The starting design was a 120-residue nanobody (VHH), modelled against a NimA-like FMN-containing flavoprotein of the pyridoxamine 5'-phosphate oxidase superfamily, from Actinomycetes.

Target sequence: MTQEILDQRAAAVIEANKYLTLGTVDAAGLPWVTPVYFTPDGHDAFYWASSPDAAHSRNLTARPDVSIAIFDSSVPIGGGSAVYFRAYATEVPADELERCASVFAARFPELRSYTAAELSGASELRLYQAKPTEHWLMVRGSDPDYGTGTDSRHPVWPRG

Starting nanobody: QVQLQESGGGLVQPGGSLRLSCAASGSISSINLMGWYRQTPGNQRELVATINTDGKANYADSLKGRFTISRENAENTVYLQMNSLKPEDTAIYYCKYRDIEGPAPFEGYWGQGTQVTVSS

Computed backbone of the complex, before any changes:
Amino acid sequence: MTQEILDQRAAAVIEANKYLTLGTVDAAGLPWVTPVYFTPDGHDAFYWASSPDAAHSRNLTARPDVSIAIFDSSVPIGGGSAVYFRAYATEVPADELERCASVFAARFPELRSYTAAELSGASELRLYQAKPTEHWLMVRGSDPDYGTGTDSRHPVWPRG
Amino acid sequence: QVQLQESGGGLVQPGGSLRLSCAASGSISSINLMGWYRQTPGNQRELVATINTDGKANYADSLKGRFTISRENAENTVYLQMNSLKPEDTAIYYCKYRDIEGPAPFEGYWGQGTQVTVSS
């Protein structure tokens, strides 16, 4: 199997999906999951907007190590693809906010665009980023080219 | 669904005070943000103040010190105490509610607004 093809499949899954599922850890050490609309910035970061007072926002501020899954749940059973990540998540720094907000706004023209001012100060929302440190593609055991009979996670480096 | 009922607006002389209240009913999340915006004709709604269920308040910079937001969680009611009112505070004041735990940003719910008029 070629690593390049698996990397391209992972990039395709990321680009095809509008939501990521964000896994955070609360103050008691318990898992918390939150779907968010996201925008990829190449393969360097994922962006989303949330209230800084939301549970997932408070969780990642205290413990920036997060996990992420991206998948299409609408496909027939047996036909699914998924990518998984470990990442560090933070609020987008003030000196990058203008650029990152512009990238975030460009993906979803059907949604209201938020300016940097609307994502800072006294405003209700902030812009967050996750920077992946590890990436995996799910390979189905039945995959005709890469399957080995058991579903597995293969390390990938998506090169969008 | 969420419904917001505002009250407390009216006519007041410069230097006077008013207390606005807004009660939220319906499908109220346990963690939410409520607040007040105001609007003058021909302008966009501008933030006045917000307060979350933990009691953390945020204010527009121009209004610090004259307005105080508070809330009563048992009744899902938010209050805006407006002191030392000036003619420039004349506006329609809108209550807003937002569930902050849901996926994807959405606009939230707005009240119908209550008129505040400051004139001699």
């Amino acid at each position: 199997m070629t690593q390049e093809i698996l990397d391209q499949r992972a990039a395709a899954v990321i680009e095809a999906n509008k939501y990521l599922t964000l896994g955070t850890v609360d103050a008691a050490g318990l898992p918390w999951v939150t779907p968010v609309y996201f925008t990829p910035d190449g393969h360097d970061a994922f962006y989303w907007a949330s209230s800084p007072d939301a549970a997932h926002s408070r969780n990642l501020t205290a413990r920036p190590d997060v996990s992420i899954a991206i998948f299409d749940s609408s496909v027939p059973i047996g036909g699914g693809s998924a990518v998984y990540f470990r990442a560090y998540a933070t609020e987008v720094p003030a000196d990058e906010l203008e650029r990152c907000a512009s990238v975030f706004a460009a993906r979803f023209p059907e949604l209201r665009s938020y300016t940097a001012a609307e994502l800072s100060g006294a405003s209700e929302l902030r812009l967050y980023q996750a920077k992946p440190t590890e990436h995996w593609l799910m390979v189905r055991g039945s995959d005709p080219d890469y399957g080995t009979g058991t579903d597995s996670r293969h390390p990938v480096w998506p090169r969008g | 669904q969420v419904q917001l009922q505002e009250s407390g607006g009216g006519l007041v002389q410069p230097g006077g005070s008013l207390r606005l209240s807004c009660a939220a009913s319906g499908s109220i999340s346990s963690i939410n943000l409520m607040g007040w915006y105001r609007q003058t004709p021909g302008n966009q709604r501008e933030l006045v103040a917000t307060i979350n269920t933990d009691g953390k308040a945020n204010y527009a910079d121009s209004l610090k010190g004259r307005f105080t937001i508070s809330r009563e969680n048992a009744e899902n009611t938010v209050y805006l105490q407006m002191n030392s009112l000036k003619p420039e505070d004349t506006a329609i004041y809108y209550c807003k509610y937002r569930d902050i735990e849901g996926p994807a940003p959405f606009e939230g719910y707005w009240g119908q607004g209550t008129q505040v008029t400051v004139s001699s």

Residues are numbered sequentially along each chain, without an antibody numbering scheme. Every structure and every mutation's effect here was computed, and none was measured.

The nanobody gathered around the target's loop residue E124, meeting it with L33 of CDR1, framework Y37, and K96 and R98 of CDR3. Framework L47 rested on the target's A122. In CDR2, N52 and K56 engaged the target's D53, and D54 paired with its R58. CDR3 residues I100, E101, P103 and P105 reached the target's S51–A55 stretch, P35 and Y114. Each design was compared with its parent, the best design up to then.

## L33V/K96P

The predicted verdict on L33V/K96P was detrimental. Both binder residues had packed against the target's E124, and K96 had formed a salt bridge with it. Valine shortens one side chain, while proline removes the other's charge and constrains the backbone. Either could have mattered, and the variant could not be placed reliably on the target.

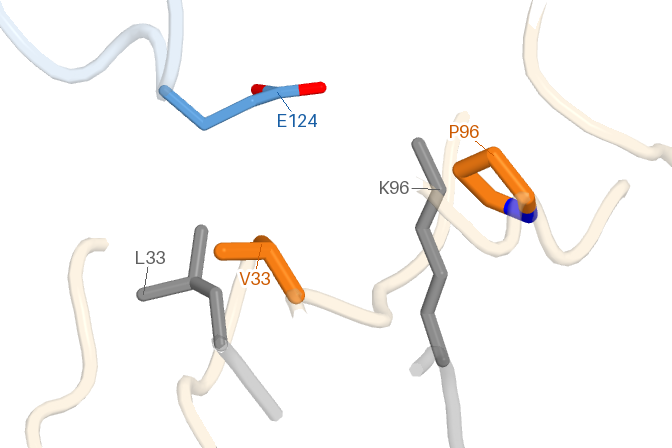
L33V/K96P beside the target's E124, with old side chains gray, new ones orange and target residues blue. Each close-up shows one of several predicted models, with close polar atoms joined by dashes; the description keeps to bonds found in a majority of the models.

## F106W

Computationally, the binder carrying F106W bound less favorably than the parent. F106, in CDR3, had made no consistent contact with the target. The tryptophan variant had no dependable pose, so contacts could not explain the decline.

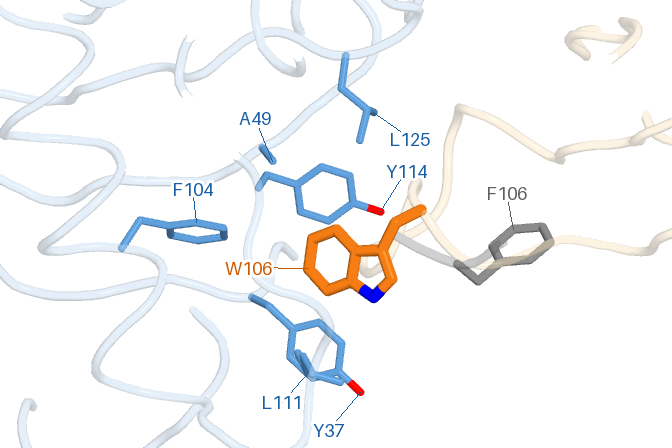
F106W with target residues including Y37, L111 and Y114.

## E101Q

The thing to know about E101Q was that it greatly weakened the predicted interaction. The binder's E101 had packed on the target's A54 and hydrogen-bonded to the backbone of A55, at the start of a helix. Exposed backbone NH groups at such sites suit a carboxylate. Glutamine has a similar shape but no charge, suggesting that the charge mattered, although the variant's placement was uncertain.

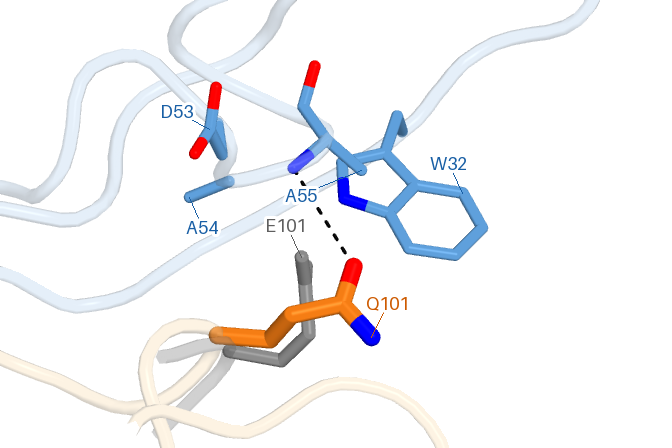
E101Q with the target's W32, D53, A54 and A55.

## I100L

I'd call I100L a loser for predicted binding. The binder's I100 had lain against the target's S51 and D53. Leucine is equally hydrophobic but branches farther from the backbone, so shape may have mattered here. No trustworthy pose emerged to confirm that.

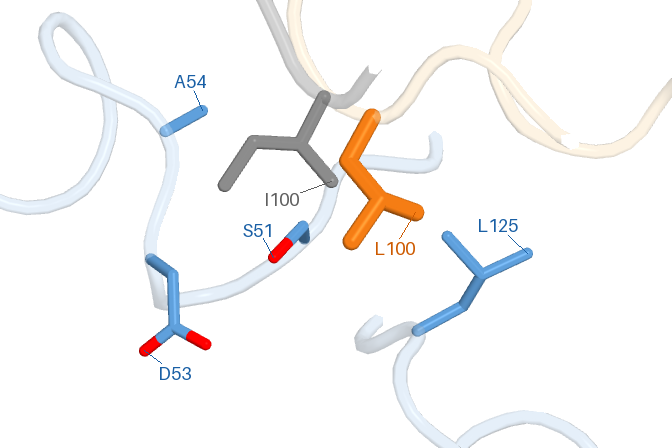
I100L with the target's S51, D53, A54 and L125.

## E101F

With E101F in the binder, predicted binding went down sharply, and the pose was unresolved. A phenyl ring cannot replace glutamate's hydrogen bond to the target's A55 backbone. Like the glutamine result, this pointed to a need for the carboxylate.

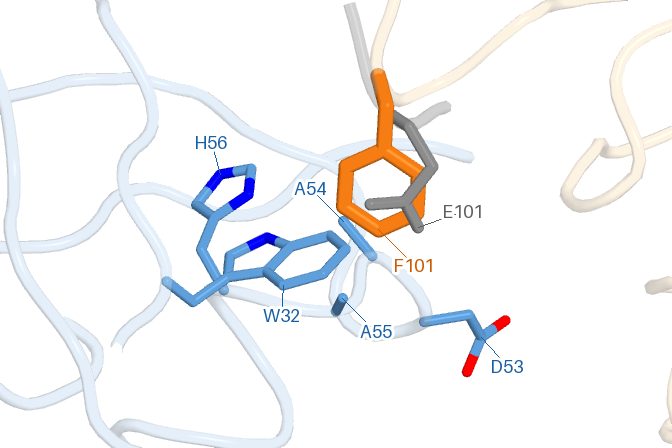
E101F laid onto the parent's pose, with the target's W32 and D53–H56.

## S30I/F106W

The S30I/F106W design was predicted to bind more weakly than the parent. Neither S30, in CDR1, nor F106 had held a steady contact with the target, and the variant did not settle into a reliable pose. Adding isoleucine thus failed to rescue the tryptophan, for reasons the contacts did not reveal.

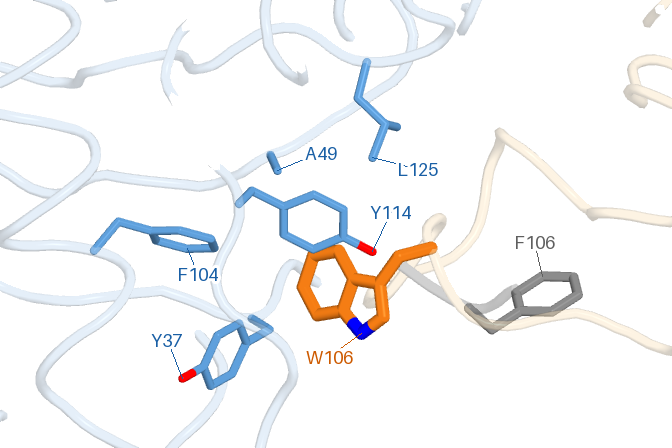
F106W in the S30I/F106W design, with target residues including Y37, F104 and Y114.

## I31D/F106W

For I31D/F106W, the computed verdict was beneficial. Where F106 had made no lasting contact, W106 packed against the target's Y37, L111, R112 and Y114 and hydrogen-bonded to the R112 backbone. Tryptophan suits such a site, offering both a broad ring and an NH donor.

Position 31, in CDR1, had no steady target contact before or after. Yet F106W alone had fared worse, so I31D made the difference in this pairing, perhaps indirectly through loop conformation. It was never tried alone. Both mutations were carried forward.

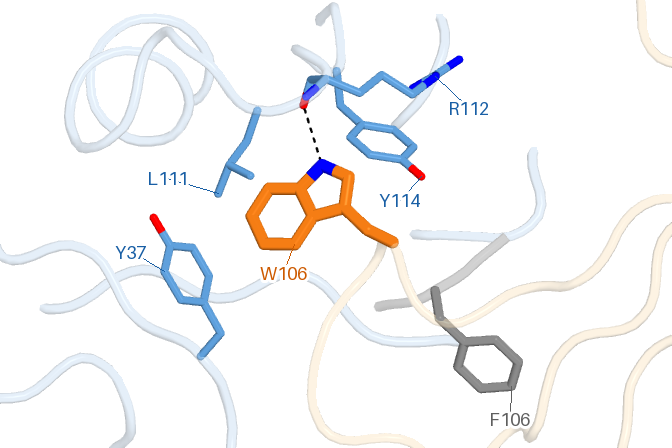
F106W in the I31D/F106W design, with the target's Y37, L111, R112 and Y114.

## W106G/E107D

In the calculations, W106G/E107D compared unfavorably with the new parent. Glycine gave up the tryptophan's contacts, making only a backbone hydrogen bond to the target's Y114. The binder's P105 also lost its packing on the target's F104 and its backbone bond to Y114. D107 gained a salt bridge to the target's R112, which E107 had lacked. That probably could not offset the missing ring, though the mutations were not tested separately.

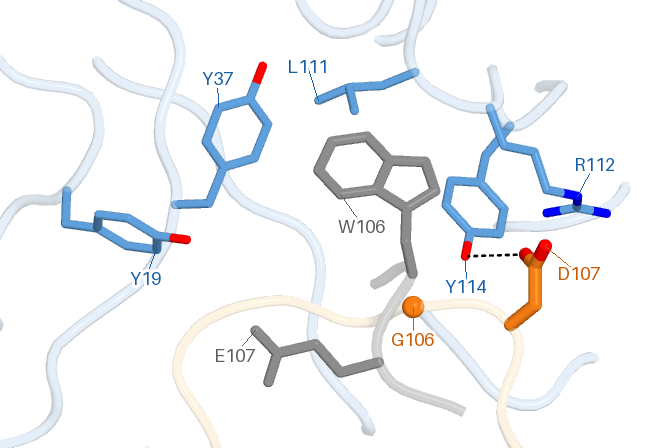
W106G/E107D with the target's Y19, Y37, L111, R112 and Y114.

## A104D

The point about A104D was that it strengthened the predicted interaction. The binder's A104, in CDR3, had only grazed the target's strand residues Y19 and Y37. Aspartate packed on Y19 and hydrogen-bonded to it, a natural pairing for a carboxylate and a tyrosine hydroxyl. Next door, P105 traded packing on the target's F104 for packing on its Y37. This design became the parent.

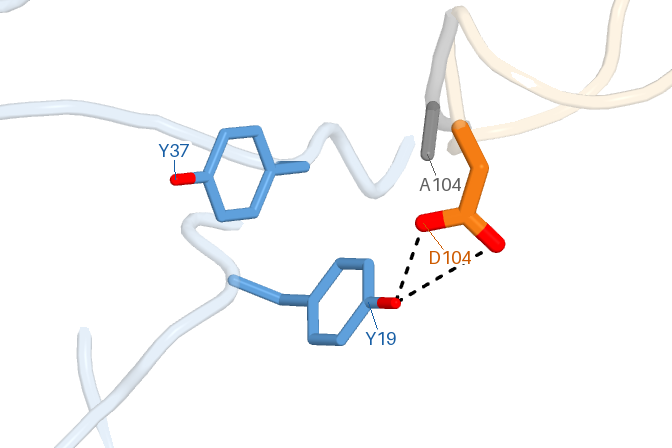
A104D with the target's Y19 and Y37.

## D104L

I'd call D104L a heavy loser in the predictions. Leucine packed on the target's Y19 and Y37 but could not keep the hydrogen bond to Y19. The binder's P105 lost contact with the target's Y37. W106 lost its bond to the target's R112 backbone and its packing on Y114, though it gained a backbone bond to Y114. The aspartate therefore seemed to help seat the neighboring loop residues as well.

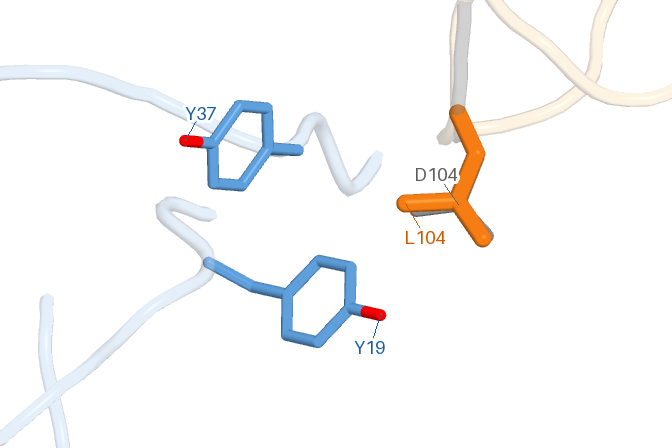
D104L with the target's Y19 and Y37.

## P103R

When P103R was made, modelled binding went down. Like proline, arginine packed on the target's Y19 and formed a backbone-to-backbone hydrogen bond with its Y37. The binder's P105 even regained contact with the target's F104. The contacts did not explain the loss, but proline's rigidity may have helped shape CDR3.

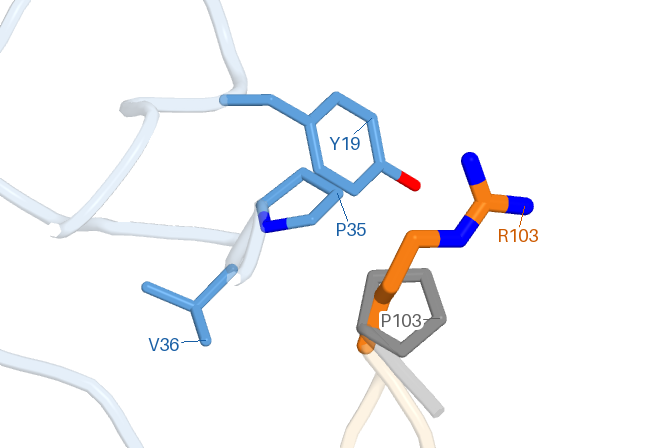
P103R with the target's Y19, P35 and V36.

## L33F/D104V

The L33F/D104V design was expected to bind far more weakly than the parent. Valine kept the packing on the target's Y19 but lacked the hydrogen bond, as leucine had. F33 still touched the target's E124, but the binder's Y37 lost its hydrogen bond and packing there, and K96 lost its packing. The larger ring may have crowded that cluster. With both sites disturbed, neither mutation could be singled out.

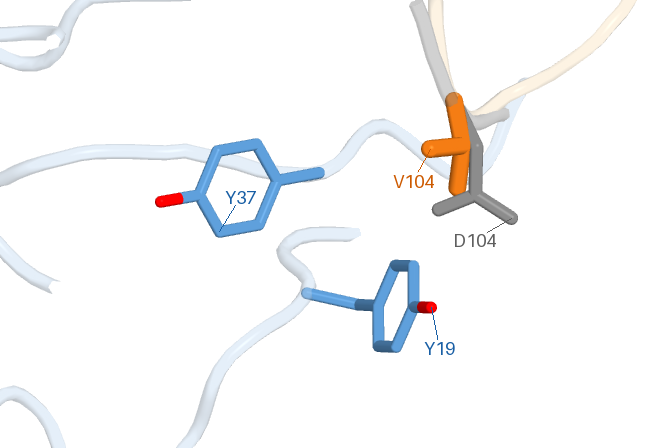
D104V in the L33F/D104V design, with the target's Y19 and Y37.

## N58Q/R98L

The predicted verdict on N58Q/R98L was strongly detrimental. Position 58, in CDR2, only brushed the target's A122 with either side chain. The binder's R98 had formed a salt bridge with the target's E124 and packed on L125, whereas leucine merely packed on E124. The binder's Y37 also lost its packing on E124. The missing charge pair was the likelier cause, although R98L was not isolated.

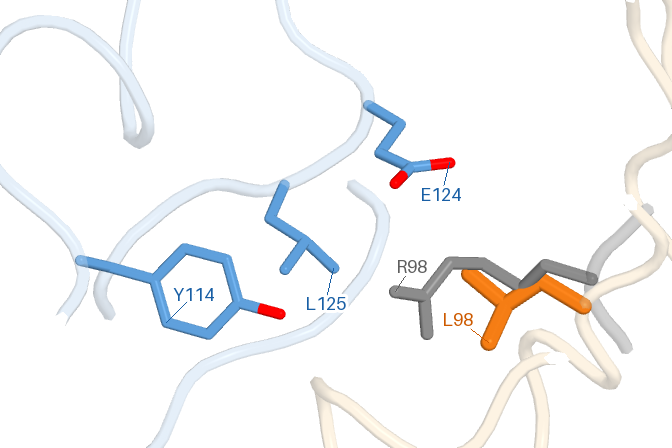
R98L in the N58Q/R98L design, with the target's Y114, E124 and L125.

## G108Y

Computationally, the binder carrying G108Y bound more favorably than the parent. G108, in CDR3, had no stable target contact, and tyrosine only skimmed the target's R112 and Y114. Elsewhere, the binder's R98 gained a hydrogen bond to Y114, while its Y37 lost packing on the target's E124. The benefit may have been indirect, with tyrosine steadying the loop where glycine had left it flexible. G108Y was carried forward.

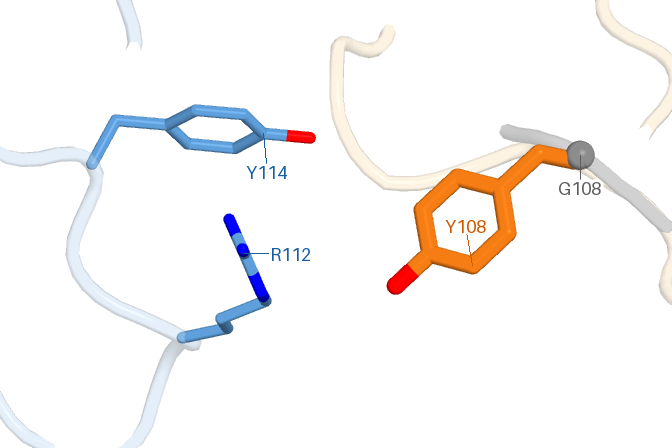
G108Y with the target's R112 and Y114.

## E101L

What mattered about E101L was that it weakened the predicted interaction. Leucine kept neither glutamate's packing on the target's A54 nor its bond to the A55 backbone, and the binder's I100 lost contact with the target's D53. A new hydrogen bond from Y108 to the target's R112 did not compensate. As with glutamine and phenylalanine, the missing carboxylate was a plausible cause.

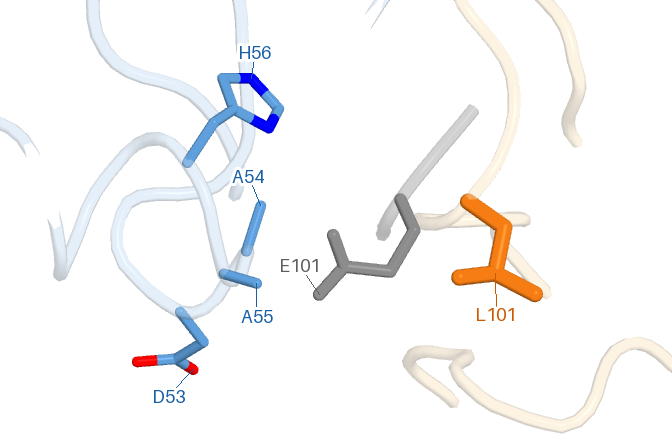
E101L with the target's D53, A54, A55 and H56.

## The best design and its lessons

The best design carried I31D/A104D/F106W/G108Y. It was predicted to bind far better than the starting nanobody, with a confidently modelled interface.

Final sequence: QVQLQESGGGLVQPGGSLRLSCAASGSISSDNLMGWYRQTPGNQRELVATINTDGKANYADSLKGRFTISRENAENTVYLQMNSLKPEDTAIYYCKYRDIEGPDPWEYYWGQGTQVTVSS

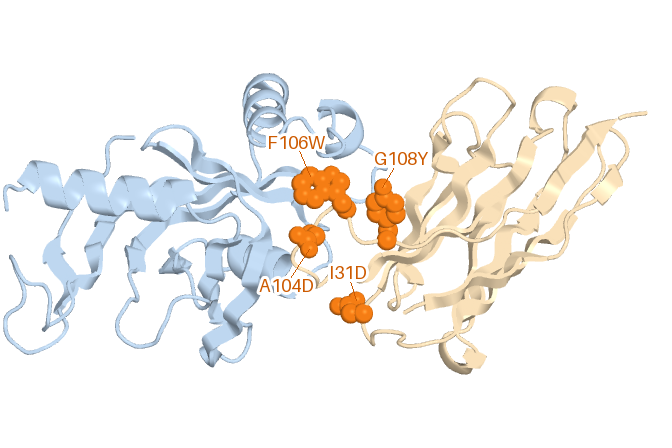
The whole final complex, with the target pale blue, the binder pale orange and side chains that differ from the start as orange spheres.

The predictions favored a binder that surrounded the target's E124 with positive charges at K96 and R98, supported by L33 and Y37, while N52 and K56 held the target's D53. They favored acidic side chains at two CDR3 positions: E101 against the target's A55 backbone and D104 against its Y19. Tryptophan at 106 suited the patch formed by the target's Y37, L111, R112 and Y114, but helped only alongside D31. Isoleucine was preferred at 100, proline at 103 and tyrosine at 108, the last with little direct contact.

The changes to avoid, by these predictions, were those that removed the charge at 101 or put a hydrophobic residue at 104. Designs that disturbed the cluster around the target's E124 or stripped the ring from position 106 also fared worse, though each carried a second mutation.